The target was a DNA-binding protein from Actinomycetes.

Target sequence: MTEDRAAVPPSDLTPRIGKVATRELAHHGYTRYEDLTRATAKELLAIHGVGPTSIRILGEELAERGSGFREG

Starting minibinder sequence: SLEREIRRLEQYQTDLRELIERLRELRRLRRRVRREARRNGPSASRALRRRFRRALRFIRRQIVDARGQIAELRQDIRRQRRIVREARRRQQ

Structure prediction before any mutation:
Amino acid sequence: MTEDRAAVPPSDLTPRIGKVATRELAHHGYTRYEDLTRATAKELLAIHGVGPTSIRILGEELAERGSGFREG
Amino acid sequence: SLEREIRRLEQYQTDLRELIERLRELRRLRRRVRREARRNGPSASRALRRRFRRALRFIRRQIVDARGQIAELRQDIRRQRRIVREARRRQQ
Repeated sequence: MTEDRAAVPPSDLTPRIGKVATRELAHHGYTRYEDLTRATAKELLAIHGVGPTSIRILGEELAERGSGFREG
Repeated sequence: SLEREIRRLEQYQTDLRELIERLRELRRLRRRVRREARRNGPSASRALRRRFRRALRFIRRQIVDARGQIAELRQDIRRQRRIVREARRRQQ
């Protein structure tokens, strides 16, 4: 049985967050770092597979790019 | 629906197995790099020793991250099991 659920939409986010976080973020419309600036950390934490570890990693990447999550 | 929630639980369990396998791969890689560093030991150039140190730091960081994600996913699975149990009760 071929499952479309296993397909990972294209994403620019760091592979450090792993396949699960990448897939779940992409399903919610977050595939680029600029997308993340439109969401609060709290909103992202509500997504399955996106936990404190992923938020820390993505926060580091955003900070390196001179940006951050939306203030909540 | 009960069937949707069971399928979601099964997906989370598959995700967990993949993360655990990634952790095992990272640990195997760390062992290999450590062995190679020891083999080169006293005769290794300063540049080569720095490369081994960088590789080990990078692997260690990924191990810590994988362990965190495993713990988080186990918590998600516990919650999803409760959701499945509740859905079963409503159907029965």

All structures and binding effects here were model predictions, and experiments might show otherwise.

## Variant 1: L73D

Applied to the starting binder, L73D was predicted to be highly detrimental to binding. Leu73, on the binder's second helix, had only grazed the target's His48. With aspartate there, no reliable complex emerged, perhaps because a charge was costly to bury at this spot.

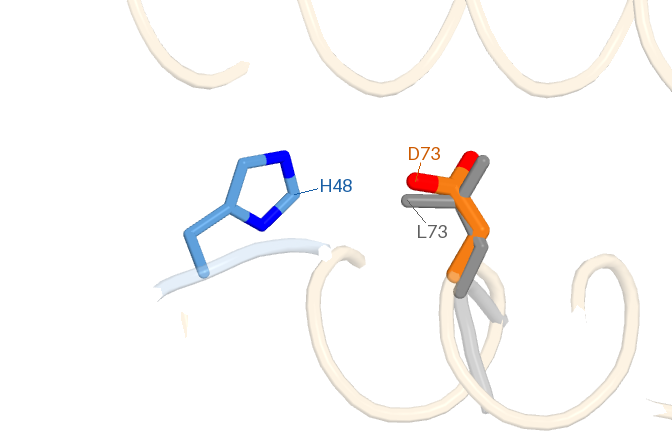
L73D beside the target's His48, overlaid on the earlier pose, with the old side chain gray, the new one orange and target residues blue. Here and below, any dashes link polar atoms that lie close in one sampled model; the text counts only contacts that most of the models share.

## Variant 2: Y12K+Q69F+L73Y

Y12K+Q69F+L73Y sent predicted binding sharply downward. Tyr12, on the binder's first helix, had rested against the target's His48, while Gln69 had hydrogen-bonded to the target's Ile17 backbone and touched Thr53. The variant could not be placed with confidence, and no single swap could be blamed.

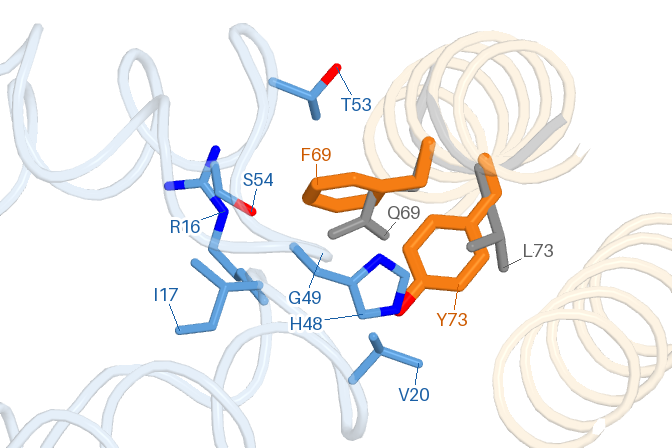
Q69F+L73Y overlaid on the earlier pose, near the target's Ile17, His48 and Thr53.

## Variant 3: E72D

The E72D variant's affinity was estimated to be far higher than the starting binder's, making it the best design so far. Like glutamate, Asp72 touched the target's Gly51 and hydrogen-bonded to both the backbone and side chain of Thr53, though it packed less against Pro52 and Thr53. The binder's Gly68 gained a backbone hydrogen bond to Thr53, and its Tyr12 reached the target's Val20. The shorter acid probably let the helix sit closer.

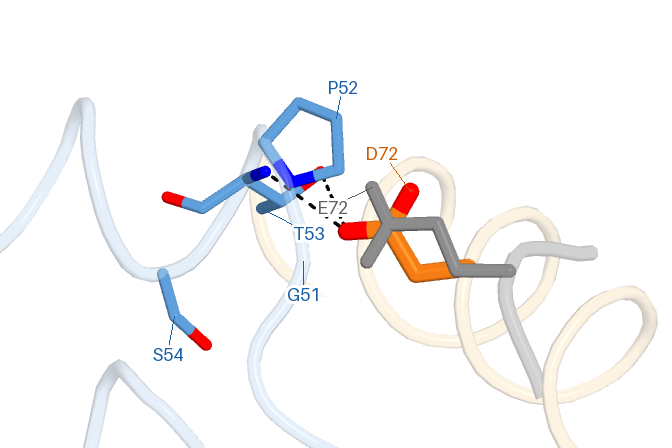
E72D with the target's Gly51, Pro52, Thr53 and Ser54.

## Variant 4: D15E+E18L+G68E

Added to the E72D design, D15E+E18L+G68E was predicted to harm binding severely. The binder's Asp15 and Glu18 had formed salt bridges with the target's Arg23 and Lys19, respectively. No dependable pose remained. Losing the charge at 18 or crowding the target's Thr53 from position 68 could each have contributed.

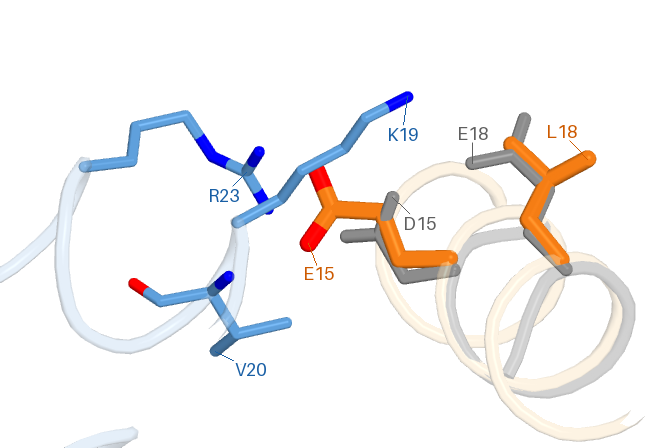
D15E+E18L overlaid on the earlier pose, near the target's Lys19, Val20 and Arg23.

## Variant 5: Y12M

With Y12M, predicted binding fell steeply. In the best design so far, Tyr12 lay against the target's Val20 and His48 and hydrogen-bonded to Glu24. Methionine, lacking both ring and hydroxyl, kept only His48. The salt bridge from the binder's Arg8 to Glu24 also vanished, along with target contacts from Gln11 and Leu73, suggesting that tyrosine steadied its neighbors.

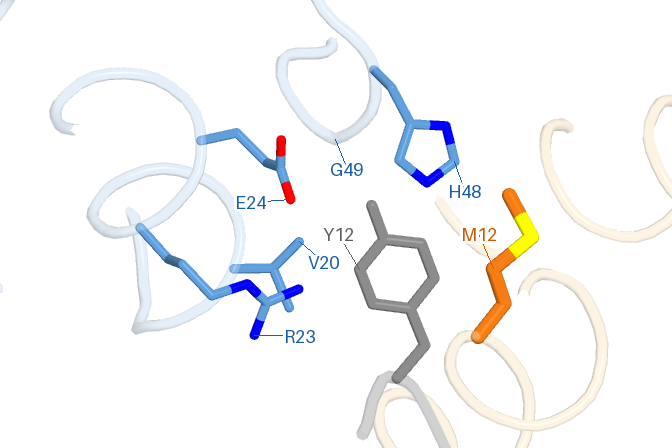
Y12M with the target's Val20, Glu24 and His48.

## Variant 6: D76Q

The estimated affinity of D76Q was far below that of the best design so far. The binder's Asp76 had nestled against the target's His48, whereas the longer, neutral glutamine merely brushed Gly49, Val50 and Gly51. The binder also lost Arg79's contact with His48 and both links to the target's Glu24. A short acid apparently suited this loop better.

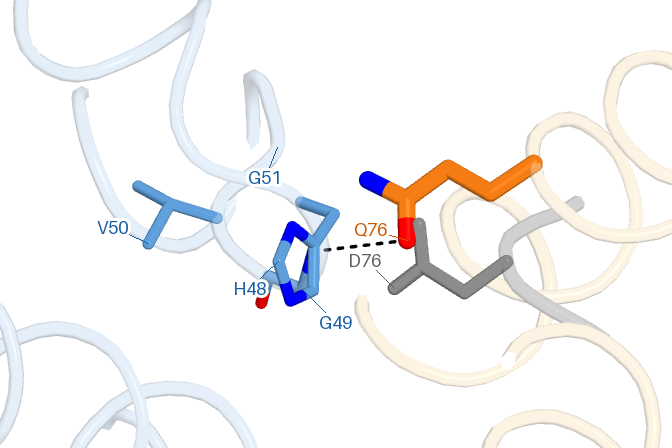
D76Q beside the target's loop from His48 to Gly51.

## Variant 7: L73F

L73F was predicted to be strongly unfavorable for binding. Phenylalanine kept leucine's contact with the target's Val20 and added His48 and Gly49. However, the binder's Arg8, Gln11 and Tyr12 lost their respective contacts with the target's Glu24, Arg23 and Val20. The larger ring may have gained its packing by displacing the first helix.

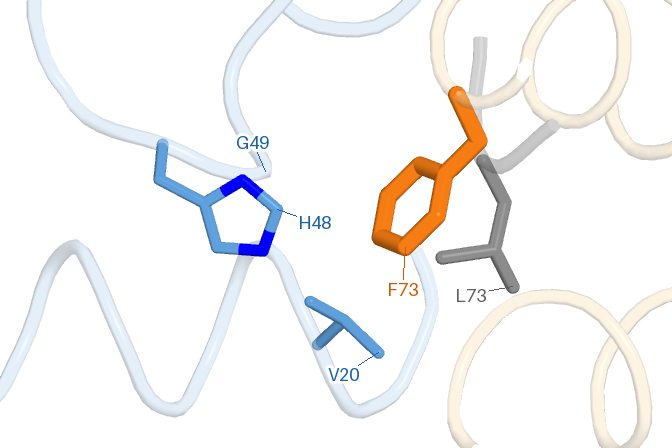
L73F with the target's Val20, His48 and Gly49.

## Variant 8: Q11H

Q11H moved predicted binding downward. Gln11, on the binder's first helix, had lain against the target's Arg23, which histidine hardly reached. The stiffer ring was probably less able to follow the arginine side chain.

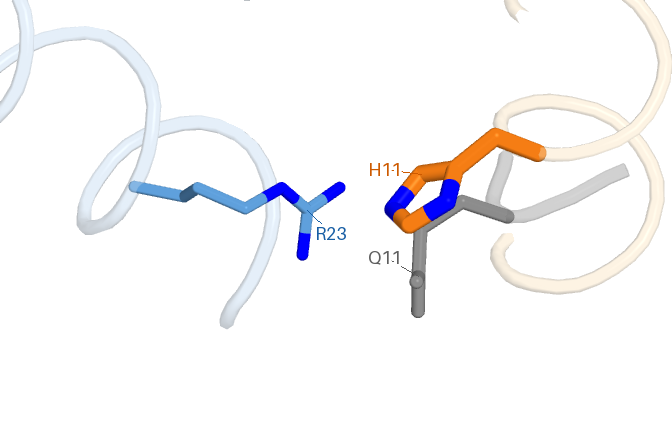
Q11H beside the target's Arg23.

## Variant 9: G68L

The G68L variant was estimated to bind much more weakly than the best design so far. Leu68 pressed against the target's Thr53 in place of glycine's backbone hydrogen bond. Although the binder's Asp76 gained a hydrogen bond to the target's Gly49 backbone, the first helix lost both links to Glu24 and Tyr12's contact with Val20. The added side chain likely acted as a wedge.

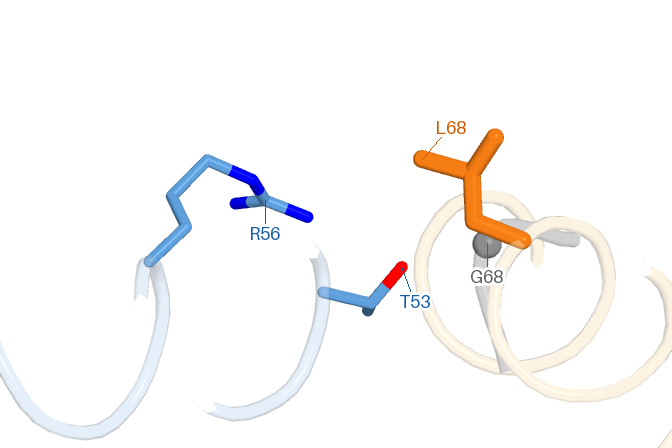
G68L with the target's Thr53 and Arg56.

## Variant 10: Q69I+L73V+R79L

Together, Q69I+L73V+R79L were predicted to be very damaging to binding, and no credible complex resulted. In the best design so far, Gln69 hydrogen-bonded to the target's Arg16 backbone and touched Ile17, while Leu73 met Val20 and Arg79 met His48. Isoleucine could not supply that hydrogen bond, but the three effects could not be separated.

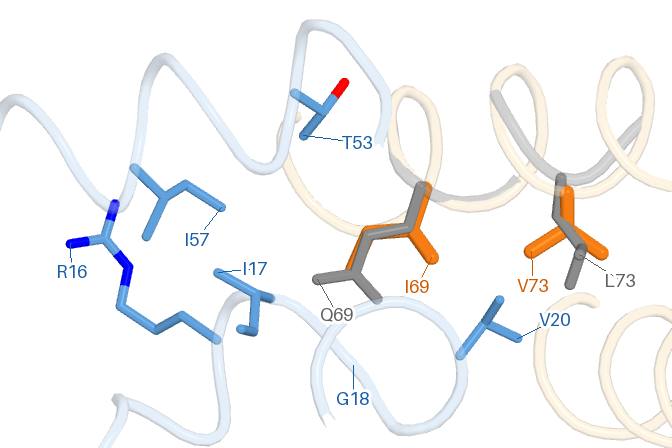
Q69I+L73V overlaid on the earlier pose, near the target's Arg16, Ile17 and Val20.

## Variant 11: D15Y

For D15Y, the predicted direction of binding was steeply downward, with no trustworthy pose. The binder's Asp15 had touched the target's Val20 and paired with Arg23. Tyrosine removed the charge and added a bulky ring, either of which might have been a poor match for this basic patch.

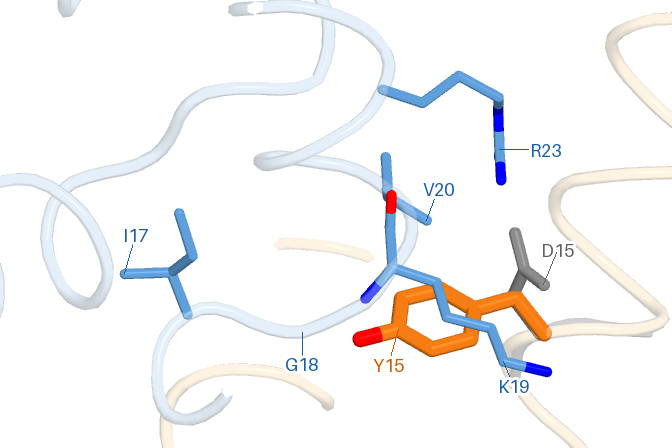
D15Y overlaid on the earlier pose, near the target's Lys19, Val20 and Arg23.

## Variant 12: Q69L

The affinity of Q69L was estimated to be far lower than that of the best design so far, and its placement was uncertain. Leucine approached glutamine in size but had no amide to bond with the target's Arg16 backbone. Binder position 69 therefore seemed to need a polar group.

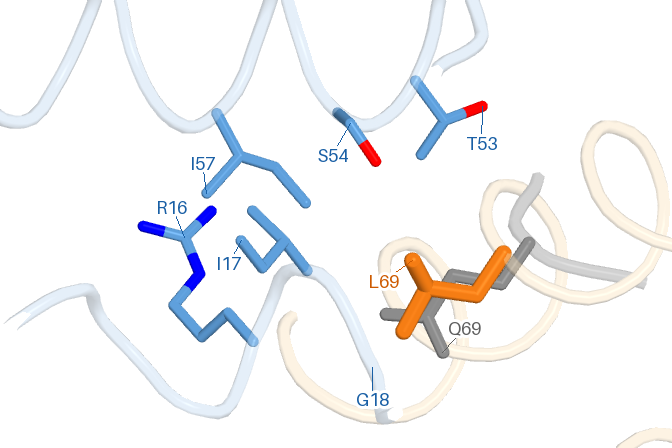
Q69L overlaid on the earlier pose, near the target's Arg16 and Ile17.

## Variant 13: Q11N+R79A+Q80M

Q11N+R79A+Q80M was predicted to impair binding greatly. The swaps shortened the binder's Gln11, which had met the target's Arg23, truncated Arg79, which had leaned on His48, and removed the Gln80 amide that hydrogen-bonded to that histidine. No convincing pose emerged, and each swap's share was unknown.

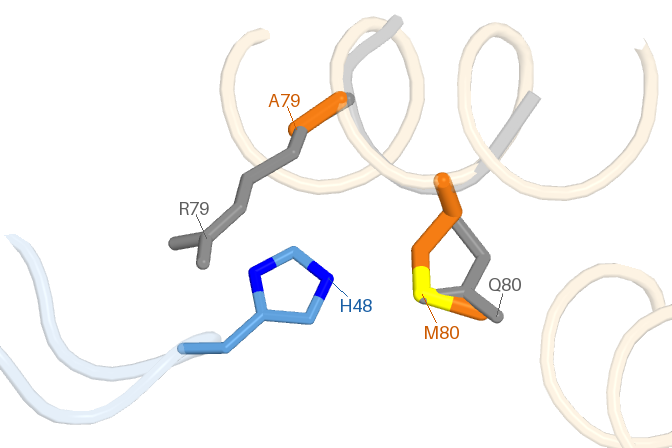
R79A+Q80M overlaid on the earlier pose, beside the target's His48.

## Variant 14: Q69N

Q69N shifted predicted binding upward and was carried forward with E72D. Asparagine kept the hydrogen bond to the target's Arg16 backbone while giving up the packing against Ile17. No new contact explained the gain, though a shorter amide may have fitted the gap more comfortably.

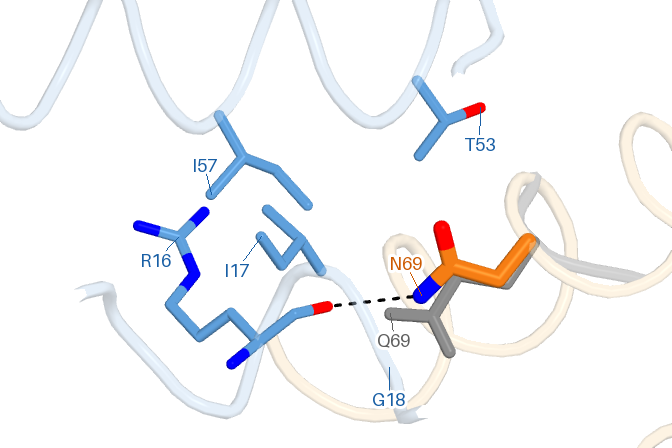
Q69N with the target's Arg16, Ile17 and Thr53.

## Variant 15: D15E+V64R+R79K

The estimated affinity of D15E+V64R+R79K exceeded that of the best design so far, so all three swaps were kept. Glu15 gave up the salt bridge to the target's Arg23 but hydrogen-bonded to the Lys19 backbone and packed against Lys19 and Val20. Lys79 preserved the contact with the target's His48. Arg64 brought a like charge near the target's Arg56, which valine had only skimmed, hardly an obvious advantage. No swap could be credited alone, particularly as D15E had also appeared in variant 4.

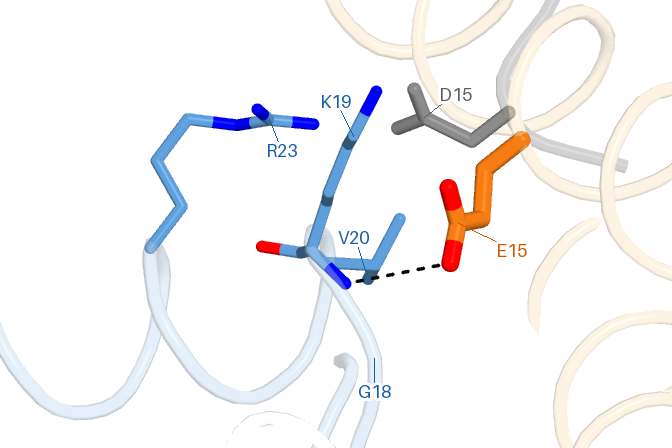
D15E with the target's Lys19, Val20 and Arg23.

## Variant 16: Q11M+E15V+Q80H

Applied to that design, Q11M+E15V+Q80H was predicted to be highly detrimental to binding. The binder adopted a different pose, with Met11 against the target's Gly59 and Phe69, Val15 against Ile55, and His80 without a stable partner. Losing the hydrogen bonds from Glu15 to the target's Lys19 and from Gln80 to His48 may have destabilized the earlier arrangement.

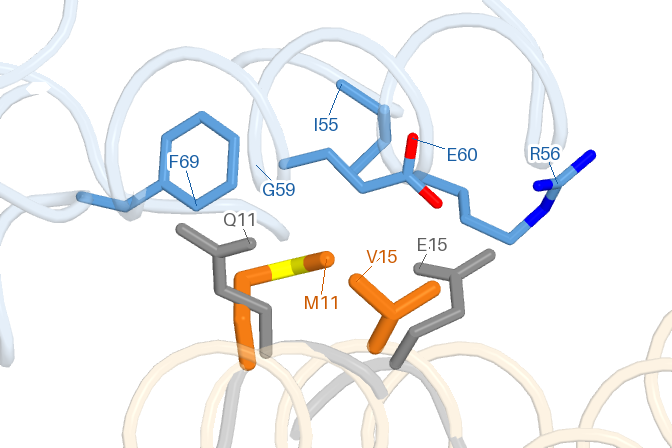
Q11M+E15V near the target's Ile55, Gly59 and Phe69, with the old binder overlaid on the new pose.

## The resulting design

Variant 15 was the best overall. It carried D15E+V64R+Q69N+E72D+R79K, had a confidently modelled interface and was predicted to bind far better than the starting binder.

Final sequence: SLEREIRRLEQYQTELRELIERLRELRRLRRRVRREARRNGPSASRALRRRFRRALRFIRRQIRDARGNIADLRQDIRKQRRIVREARRRQQ

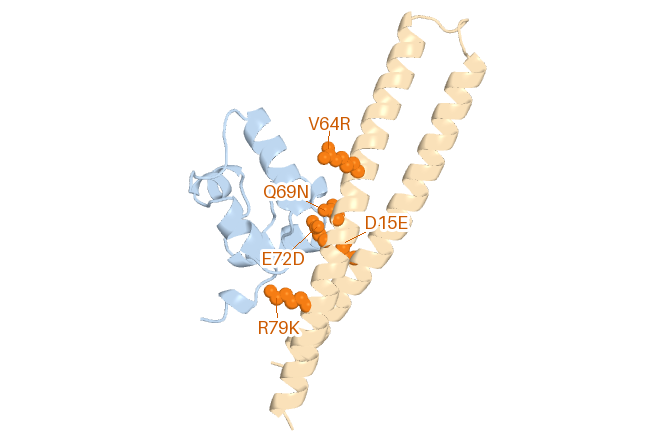
The final complex, with the target pale blue, the binder pale orange and side chains that differ from the start as orange spheres.

On the binder's second helix, the predictions favored small residues and short polar side chains: Gly68 and Asp72 at the target's Thr53, Asn69 at its Arg16 backbone, and Asp76 at its His48 loop. A medium-sized leucine at 73 suited the target's Val20, while Lys79 and Gln80 also met His48. The binder's Asp65 paired with the target's Arg16 and Arg56, although it was never varied.

On the first helix, they favored Tyr12, spanning the target's Val20, Glu24 and His48, and glutamine over histidine at 11. Acids at 15 and 18 faced the target's Lys19, and Arg8 paired with its Glu24.

The swaps to avoid, according to the predictions, were those adding bulk at binder positions 68 or 73, an acid at 73, a hydrophobic group at 69 or a ring at 15, and those replacing Tyr12 with methionine or lengthening Asp76 to glutamine. Extra local packing was not favored when it cost the first helix its contacts.